Q: A tryptophan on one strand of the target, the aminoglycoside-modifying enzyme bifunctional AAC/APH from Finegoldia, lies against a helix of a 68-residue minibinder.

The target sequence is: MNLKYNEILIRNASLEDAPNLLKWWNDGRVMEHAGFPLGLNTTDNKVIQNIKNHDMINNALLIIEYNKFPIGEMNYKKHDHKSVEIGIKICEEEYQNRGLGKIILSLLISELFSKGFEKIVLSTTVDNKRAHHVYEKLGFVNTEIKENSWTDQLGNIRSSVIYELIEENFNNKLTKLKEN

The starting binder is: DDDIDDADLSPELQAEFREFLKSFLEHGRRQLGFGEDSADLLFDEAEIRKHFLKVVRRKREEARRRRR

Predicted structure:
């Protein structure tokens, strides 16, 4: 994958990305909304094995770059020939809360629809208000709330929201944000 | 530490831990967006057990406080 828009590049992760992924995944501030407020406490070898276990076709681990600097990661996992689940983390703090998430997501979502997927799925915790705002602006619809469905690393009971997007509802931010 | 495991894991707690572990791994796979096997490579069951025991101790202390 090689998706470019202005300063943004979305590309496949490689073994050379293992140091950044290790840093990000062991950082509790990065991983808090995934349920790991203390980080994963994973190792370099486990990260390398994780990278190798993606075929970059049915499941992919992706790196987000801004001006050639890695700032975060994305992923997708094919559920079937029509449906795909995605995730995103902007891991470098100075690039968070700058409106980049909508642009980055629009770039990947556009590519996935162009590949023939009909439905895109994602989830987030109920308390991640900023994520809800971003997804709803892109046209995602809340289809399920899984209340008190899991316990995080600190023993807090958490709830998740499942969002779905179909192409007819997609509010592509690449054209609109470029005009603004 | 080995003594934490035996002291806190009655047969009932062992069953509770297995359900906790199953739910935790399923959630982790989904949130980390990996292939089925690759997400499990990132986790350590012994560390997950330590977190489970911390949750159990916290709940017991909260229940004890309410009885006062």

How do the two meet?

A: That tryptophan is target W150, and it touches H27 on the binder's first helix. The binder's loop lies against target W25, L40 and N50, and its second helix reaches target N41, Q153 and G155. All the structures and outcomes here are computed predictions about the interface, not measurements.

Q: What does the binder replacement H51W do?

A: H51, on the second helix, rests against target Q153. With tryptophan, predicted binding is improved, and this design becomes the running best. W51 has the same partner, so the contacts alone don't explain the gain, though a broader ring may cover more surface.

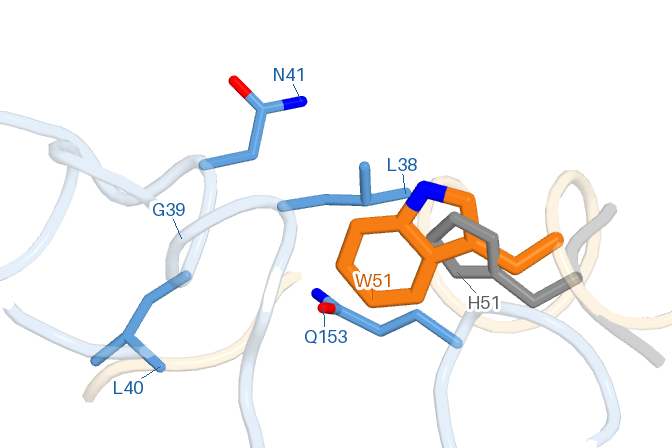
Binder H51W is shown near target L40, N41 and Q153, with the old side chain gray, the new one orange and target residues blue. Only one of the repeated predictions is pictured each time, with dashes for its possible hydrogen bonds; the text counts only contacts that most of the models share.

Q: Building on that, what about H27V/S38Y?

A: H27 touches target F36 and W150, and hydrogen-bonds to W150 and the A34 backbone. S38, in the loop, hydrogen-bonds to target N53. The calculation disfavors the pair, so it is dropped. V27 still meets both aromatics but cannot make those bonds, and Y38 finds no lasting partner. Binder R30 also loses its salt bridge to target E85. Lost polar contacts are a plausible cause, though neither replacement can be singled out.

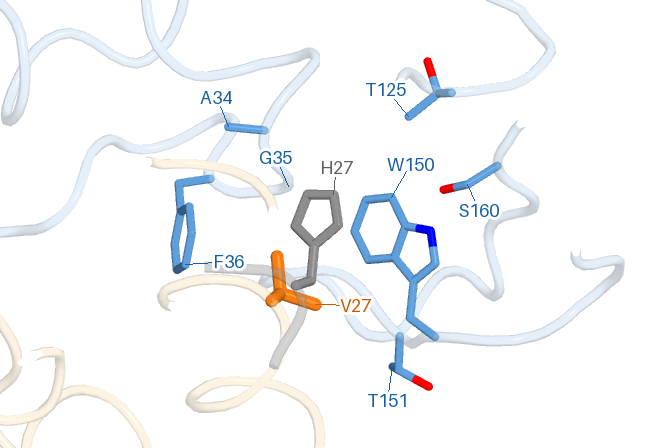
Binder H27V is shown with target A34, F36 and W150.

Q: And H27F alone?

A: This swaps the same hydrogen-bonding histidine for a nonpolar ring. Predicted binding is weaker, and H27 stays. F27 lies against target A34 and W150 without bonding to either, which suggests that histidine's ring nitrogens supply something packing cannot.

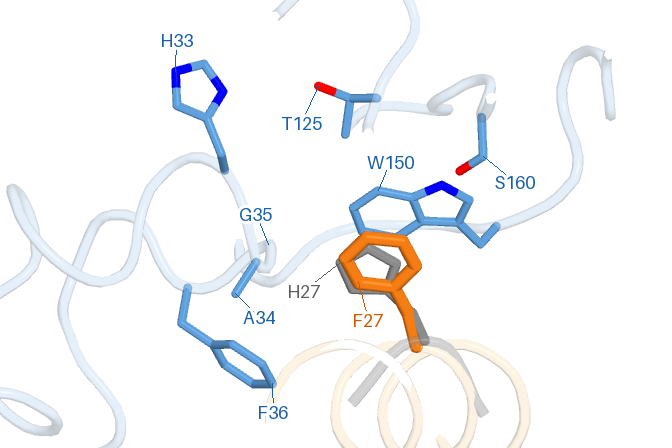
Binder H27F appears beside target A34, F36 and W150.

Q: How does E47W fare?

A: E47, on the second helix, touches and hydrogen-bonds to target N41. The replacement is predicted to weaken binding and is not kept. W47 still touches N41, but that bond disappears, as does the one from binder H27 to target W150. Extra bulk seems a poor trade for a polar partner.

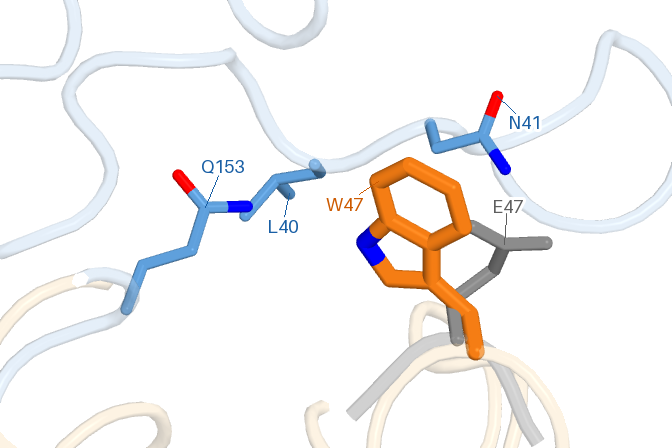
Binder E47W is shown with target L40, N41 and Q153.

Q: What happens with F20L/R30N, both on the first helix?

A: F20 rests on target T151, while R30 forms a salt bridge with target E85 and touches I162, though it sits near the like-charged K146. Predicted binding is reduced, so the running best stands. L20 keeps its T151 contact, but N30 only grazes target K77 and E85. Losing the charge pair may be the cost, although the two replacements are not separated.

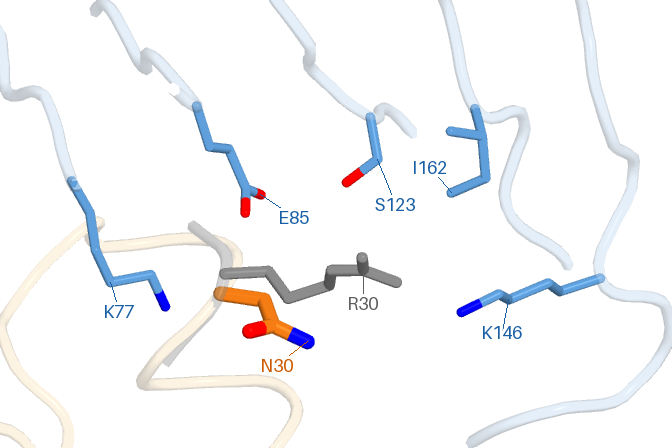
Binder R30N appears among target K77, E85, K146 and I162.

Q: What about L32F/L41A?

A: L32, on the first helix, contacts target F36 and L40, and L41, in the loop, lies against target Q49 and N53. This design is favored by the calculation, and both replacements carry forward. F32 keeps leucine's partners and adds target W25 and M31, while A41 just brushes target K46. The ring probably fills a hydrophobic pocket more fully, but this pair alone cannot assign the credit.

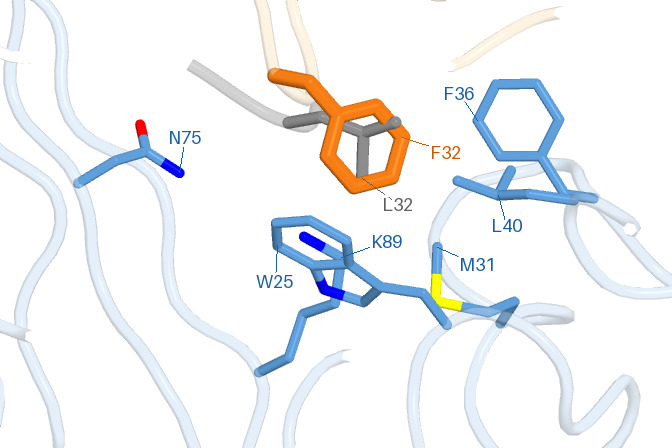
Binder L32F is shown with target W25, M31, F36 and L40.

Q: And L42E/F43Y, in the loop?

A: L42 sits against target W25 and V47, with a backbone hydrogen bond to T42, and F43 contacts target F36 and L40. Predicted binding is far weaker, and both original residues stay. The binder cannot be placed with confidence, so its new contacts are unknown. Bringing a charge and a hydroxyl onto a nonpolar patch could be costly, since both must shed water.

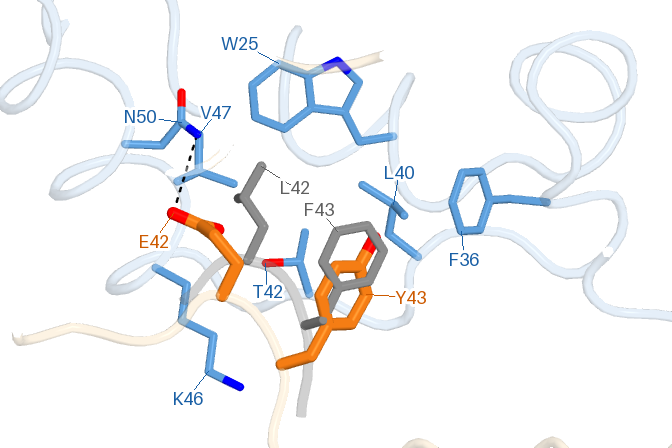
Binder L42E/F43Y appears with target W25, F36, L40 and V47.

Q: What does F34I do?

A: In the running best, this loop phenylalanine leans on target H54, N59 and K77. Isoleucine is predicted to strengthen binding and joins the running best. I34 itself only skims target N50 and K77. Elsewhere, binder F24 gains target W150 and D152, and binder Q31 hydrogen-bonds to target S123, although some packing on target A34 and F36 is lost. The smaller side chain may let the first helix settle differently.

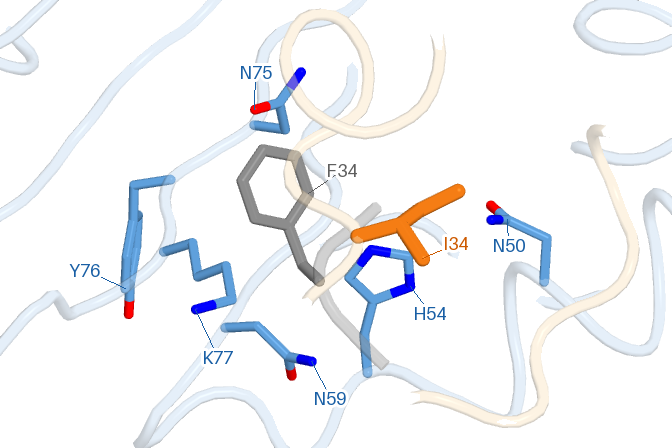
Binder F34I is shown with target N50, H54, N59 and K77.

Q: From there, how does I34N/R58H compare?

A: I34 has just those light contacts, and R58, on the second helix, hydrogen-bonds to the backbone of target L154. By the model, the design is less likely to bind, and it is set aside. N34 gains a hydrogen bond to target H54, but H58 has no stable contact, and the recent gains at binder F24 and Q31 vanish. The new bond apparently fails to cover the losses; either replacement could be responsible.

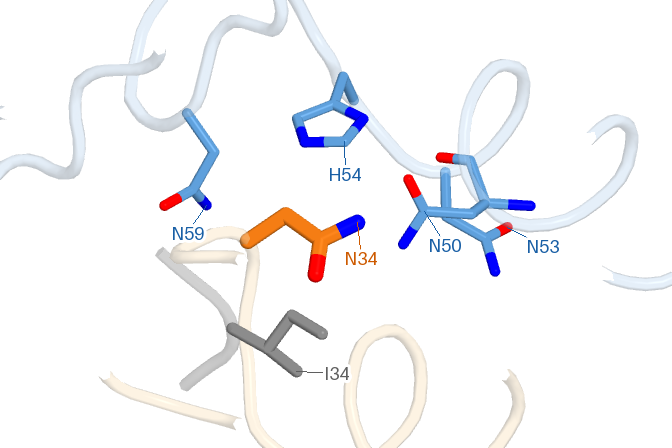
Binder I34N appears near target N50, N53, H54 and N59.

Q: What about Q31L?

A: Q31, on the first helix, hydrogen-bonds to target S123 through its side chain and to target N75 through its backbone. Predicted binding is greatly reduced, so glutamine stays. L31 keeps the backbone bond and meets target A34 and F36, but the S123 bond goes, and binder F24 and H27 lose some packing. The amide may help hold this helix in position.

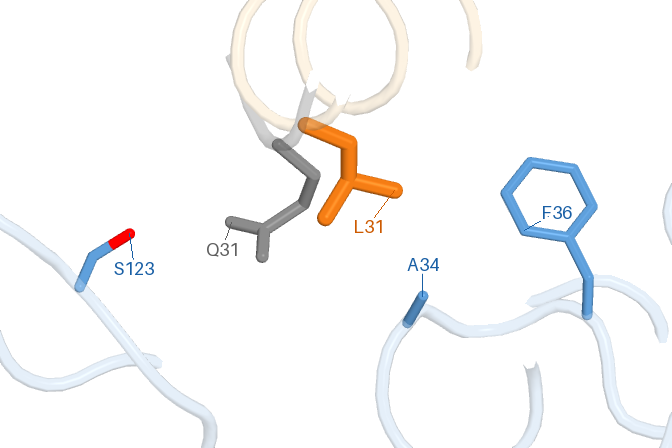
Binder Q31L is shown with target A34, F36 and S123.

Q: And V55H?

A: V55, on the second helix, lies against target L154 and G155. The calculation disfavors histidine, leaving the running best as it is. H55 retains only G155, and binder F24 and Q31 again lose contacts. A flat, polar ring may fit this spot less well than a branched aliphatic group.

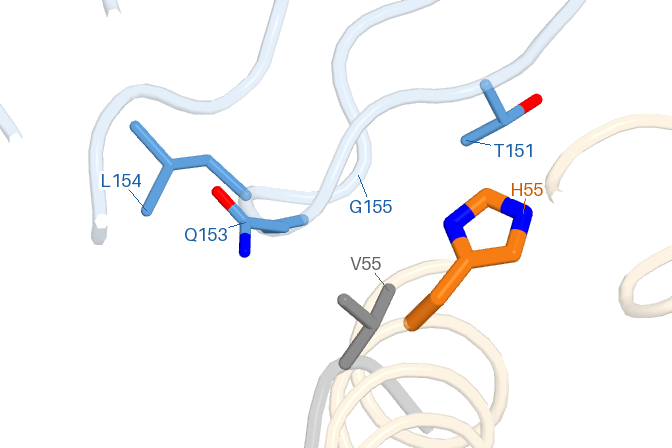
Binder V55H appears beside target Q153, L154 and G155.

Q: What if F32L restores the starting leucine?

A: F32 now touches target W25, M31, L40 and K89. With leucine, predicted binding is weaker, so F32 is retained. L32 reaches only target L40. Because binder A41 is still present, this isolates position 32 and supports the idea that the larger ring fills the pocket better.

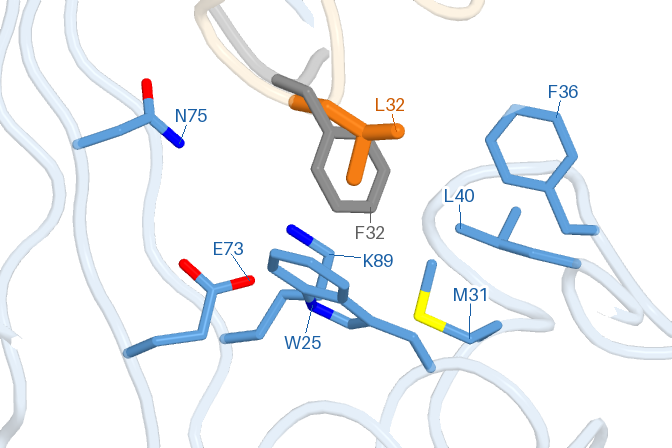
Binder F32L is shown with target W25, M31, L40 and K89.

Q: How does F32R/D40L fare?

A: F32 occupies that pocket, while D40, in the loop, hydrogen-bonds to target N50 and N53. The model makes this design far less likely to bind, and it is discarded. No reliable arrangement emerges from which to read contacts. Burying a charge among hydrophobic residues could hurt, as could removing the aspartate's bonds.

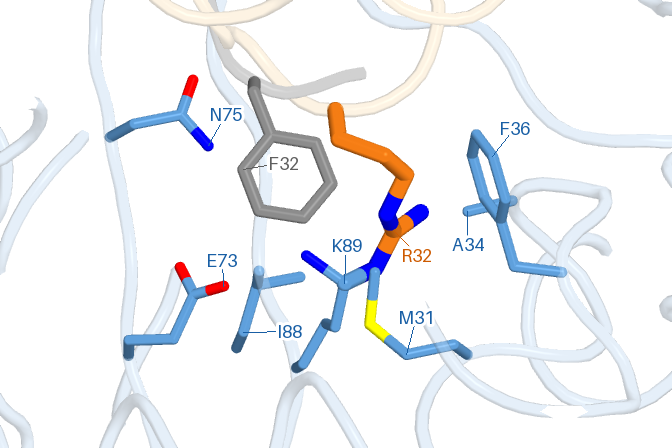
Binder F32R appears among target M31, F36, E73 and K89.

Q: What about W51Y?

A: W51 rests on target L40 and Q153. Predicted binding is essentially unchanged, and tryptophan stays. Y51 touches Q153 and hydrogen-bonds to both it and the target L40 backbone. Those bonds may make up for the smaller ring.

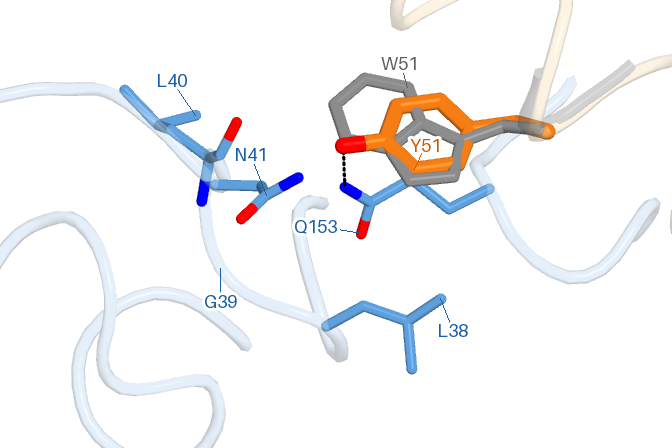
Binder W51Y is shown with target L40, N41 and Q153.

Q: And D40Y?

A: This time the aspartate bonded to target N50 and N53 is replaced alone. The change is predicted to weaken binding and is not adopted. Y40 makes only glancing contact with target K46, and binder F24 loses target W150 and D152. A short hydrogen-bond acceptor seems better suited to those asparagines.

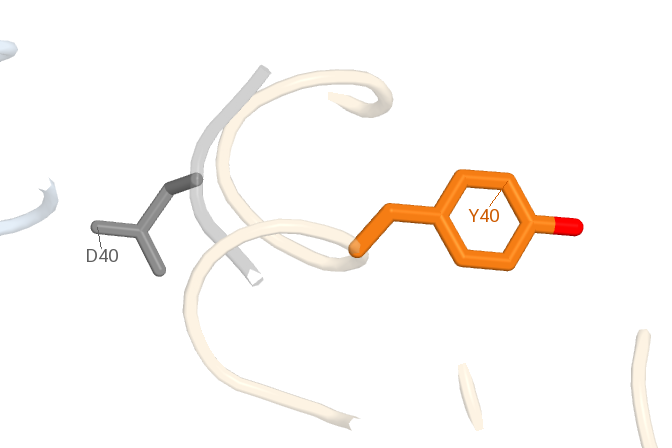
Binder D40Y is shown with the old binder laid onto the new pose and no target residue close enough to draw.

Q: What does S23G/V55I do?

A: S23, on the first helix, touches target W150, and V55 meets target L154 and G155. Predicted binding is stronger, making this the running best. G23 scarcely reaches target S149 and W150, while I55 adds target Q153 to valine's partners. The longer branch may cover that loop better, or glycine may ease crowding at W150; their effects cannot be separated here.

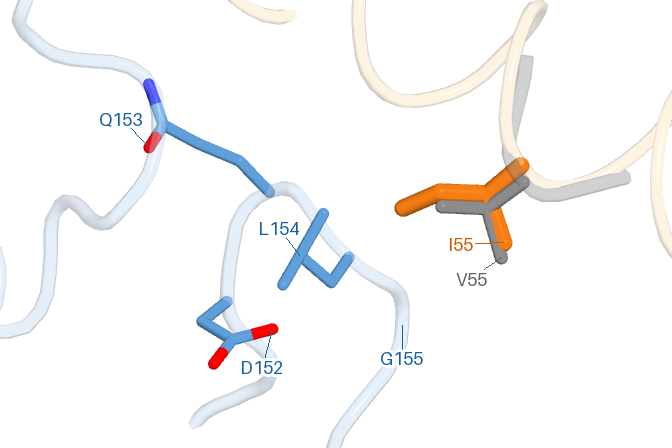
Binder V55I appears with target D152, Q153, L154 and G155.

Q: What about K59R?

A: K59, on the second helix, only brushes target G155. Predicted binding stays about the same, and lysine remains. R59 has no persistent contact, so this position probably contributes little to the interface.

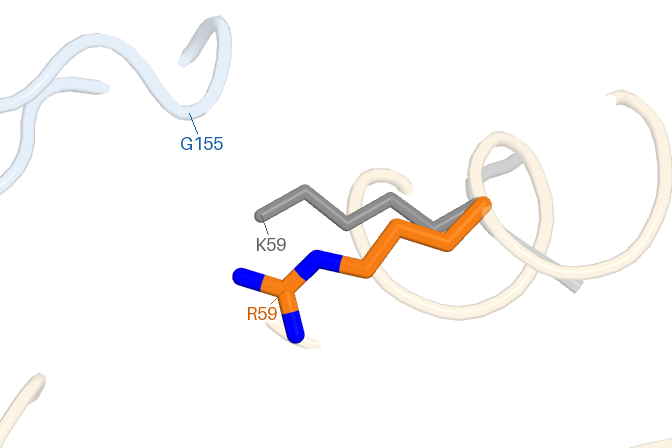
Binder K59R is shown near target G155.

Q: Which design is best overall?

A: The one carrying S23G/L32F/F34I/L41A/H51W/V55I. Its predicted binding is far stronger than that of the start, and its interface is modelled with confidence.

Its sequence is: DDDIDDADLSPELQAEFREFLKGFLEHGRRQFGIGEDSADALFDEAEIRKWFLKIVRRKREEARRRRR

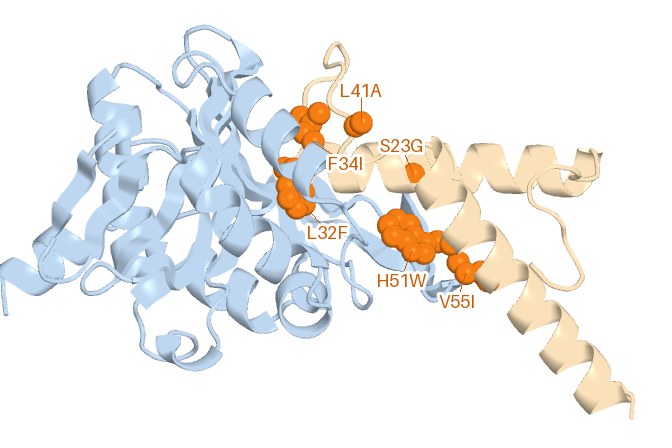
The whole final complex is shown with the target pale blue, the binder pale orange and side chains that differ from the start as orange spheres.

Q: So what does this target want from a binder?

A: The predictions favor a hydrophobic center with specific polar contacts around it. At the center, binder F32, L42 and F43 cover target W25, M31, F36 and L40, with phenylalanine preferred to leucine at 32. Binder F24 spans target F36 and W150, though no replacement tests it. On the binder's second helix, the calculation favors tryptophan or tyrosine at 51 and a branched aliphatic residue at 55. At loop position 34, it prefers isoleucine to phenylalanine.

The predictions also favor keeping the binder's hydrogen-bonding side chains: H27 for the target A34 backbone, Q31 for target S123, D40 for target N50 and N53, and E47 for target N41. Binder R30, paired with target E85, and binder R58, bonded to the target L154 backbone, look useful too, though that evidence comes from paired replacements.

They disfavor trading these polar residues for hydrophobic bulk, above all at binder Q31. Charges at binder 32 or 42 also look worth avoiding, since each appears, alongside a second replacement, in a design with far weaker predicted binding.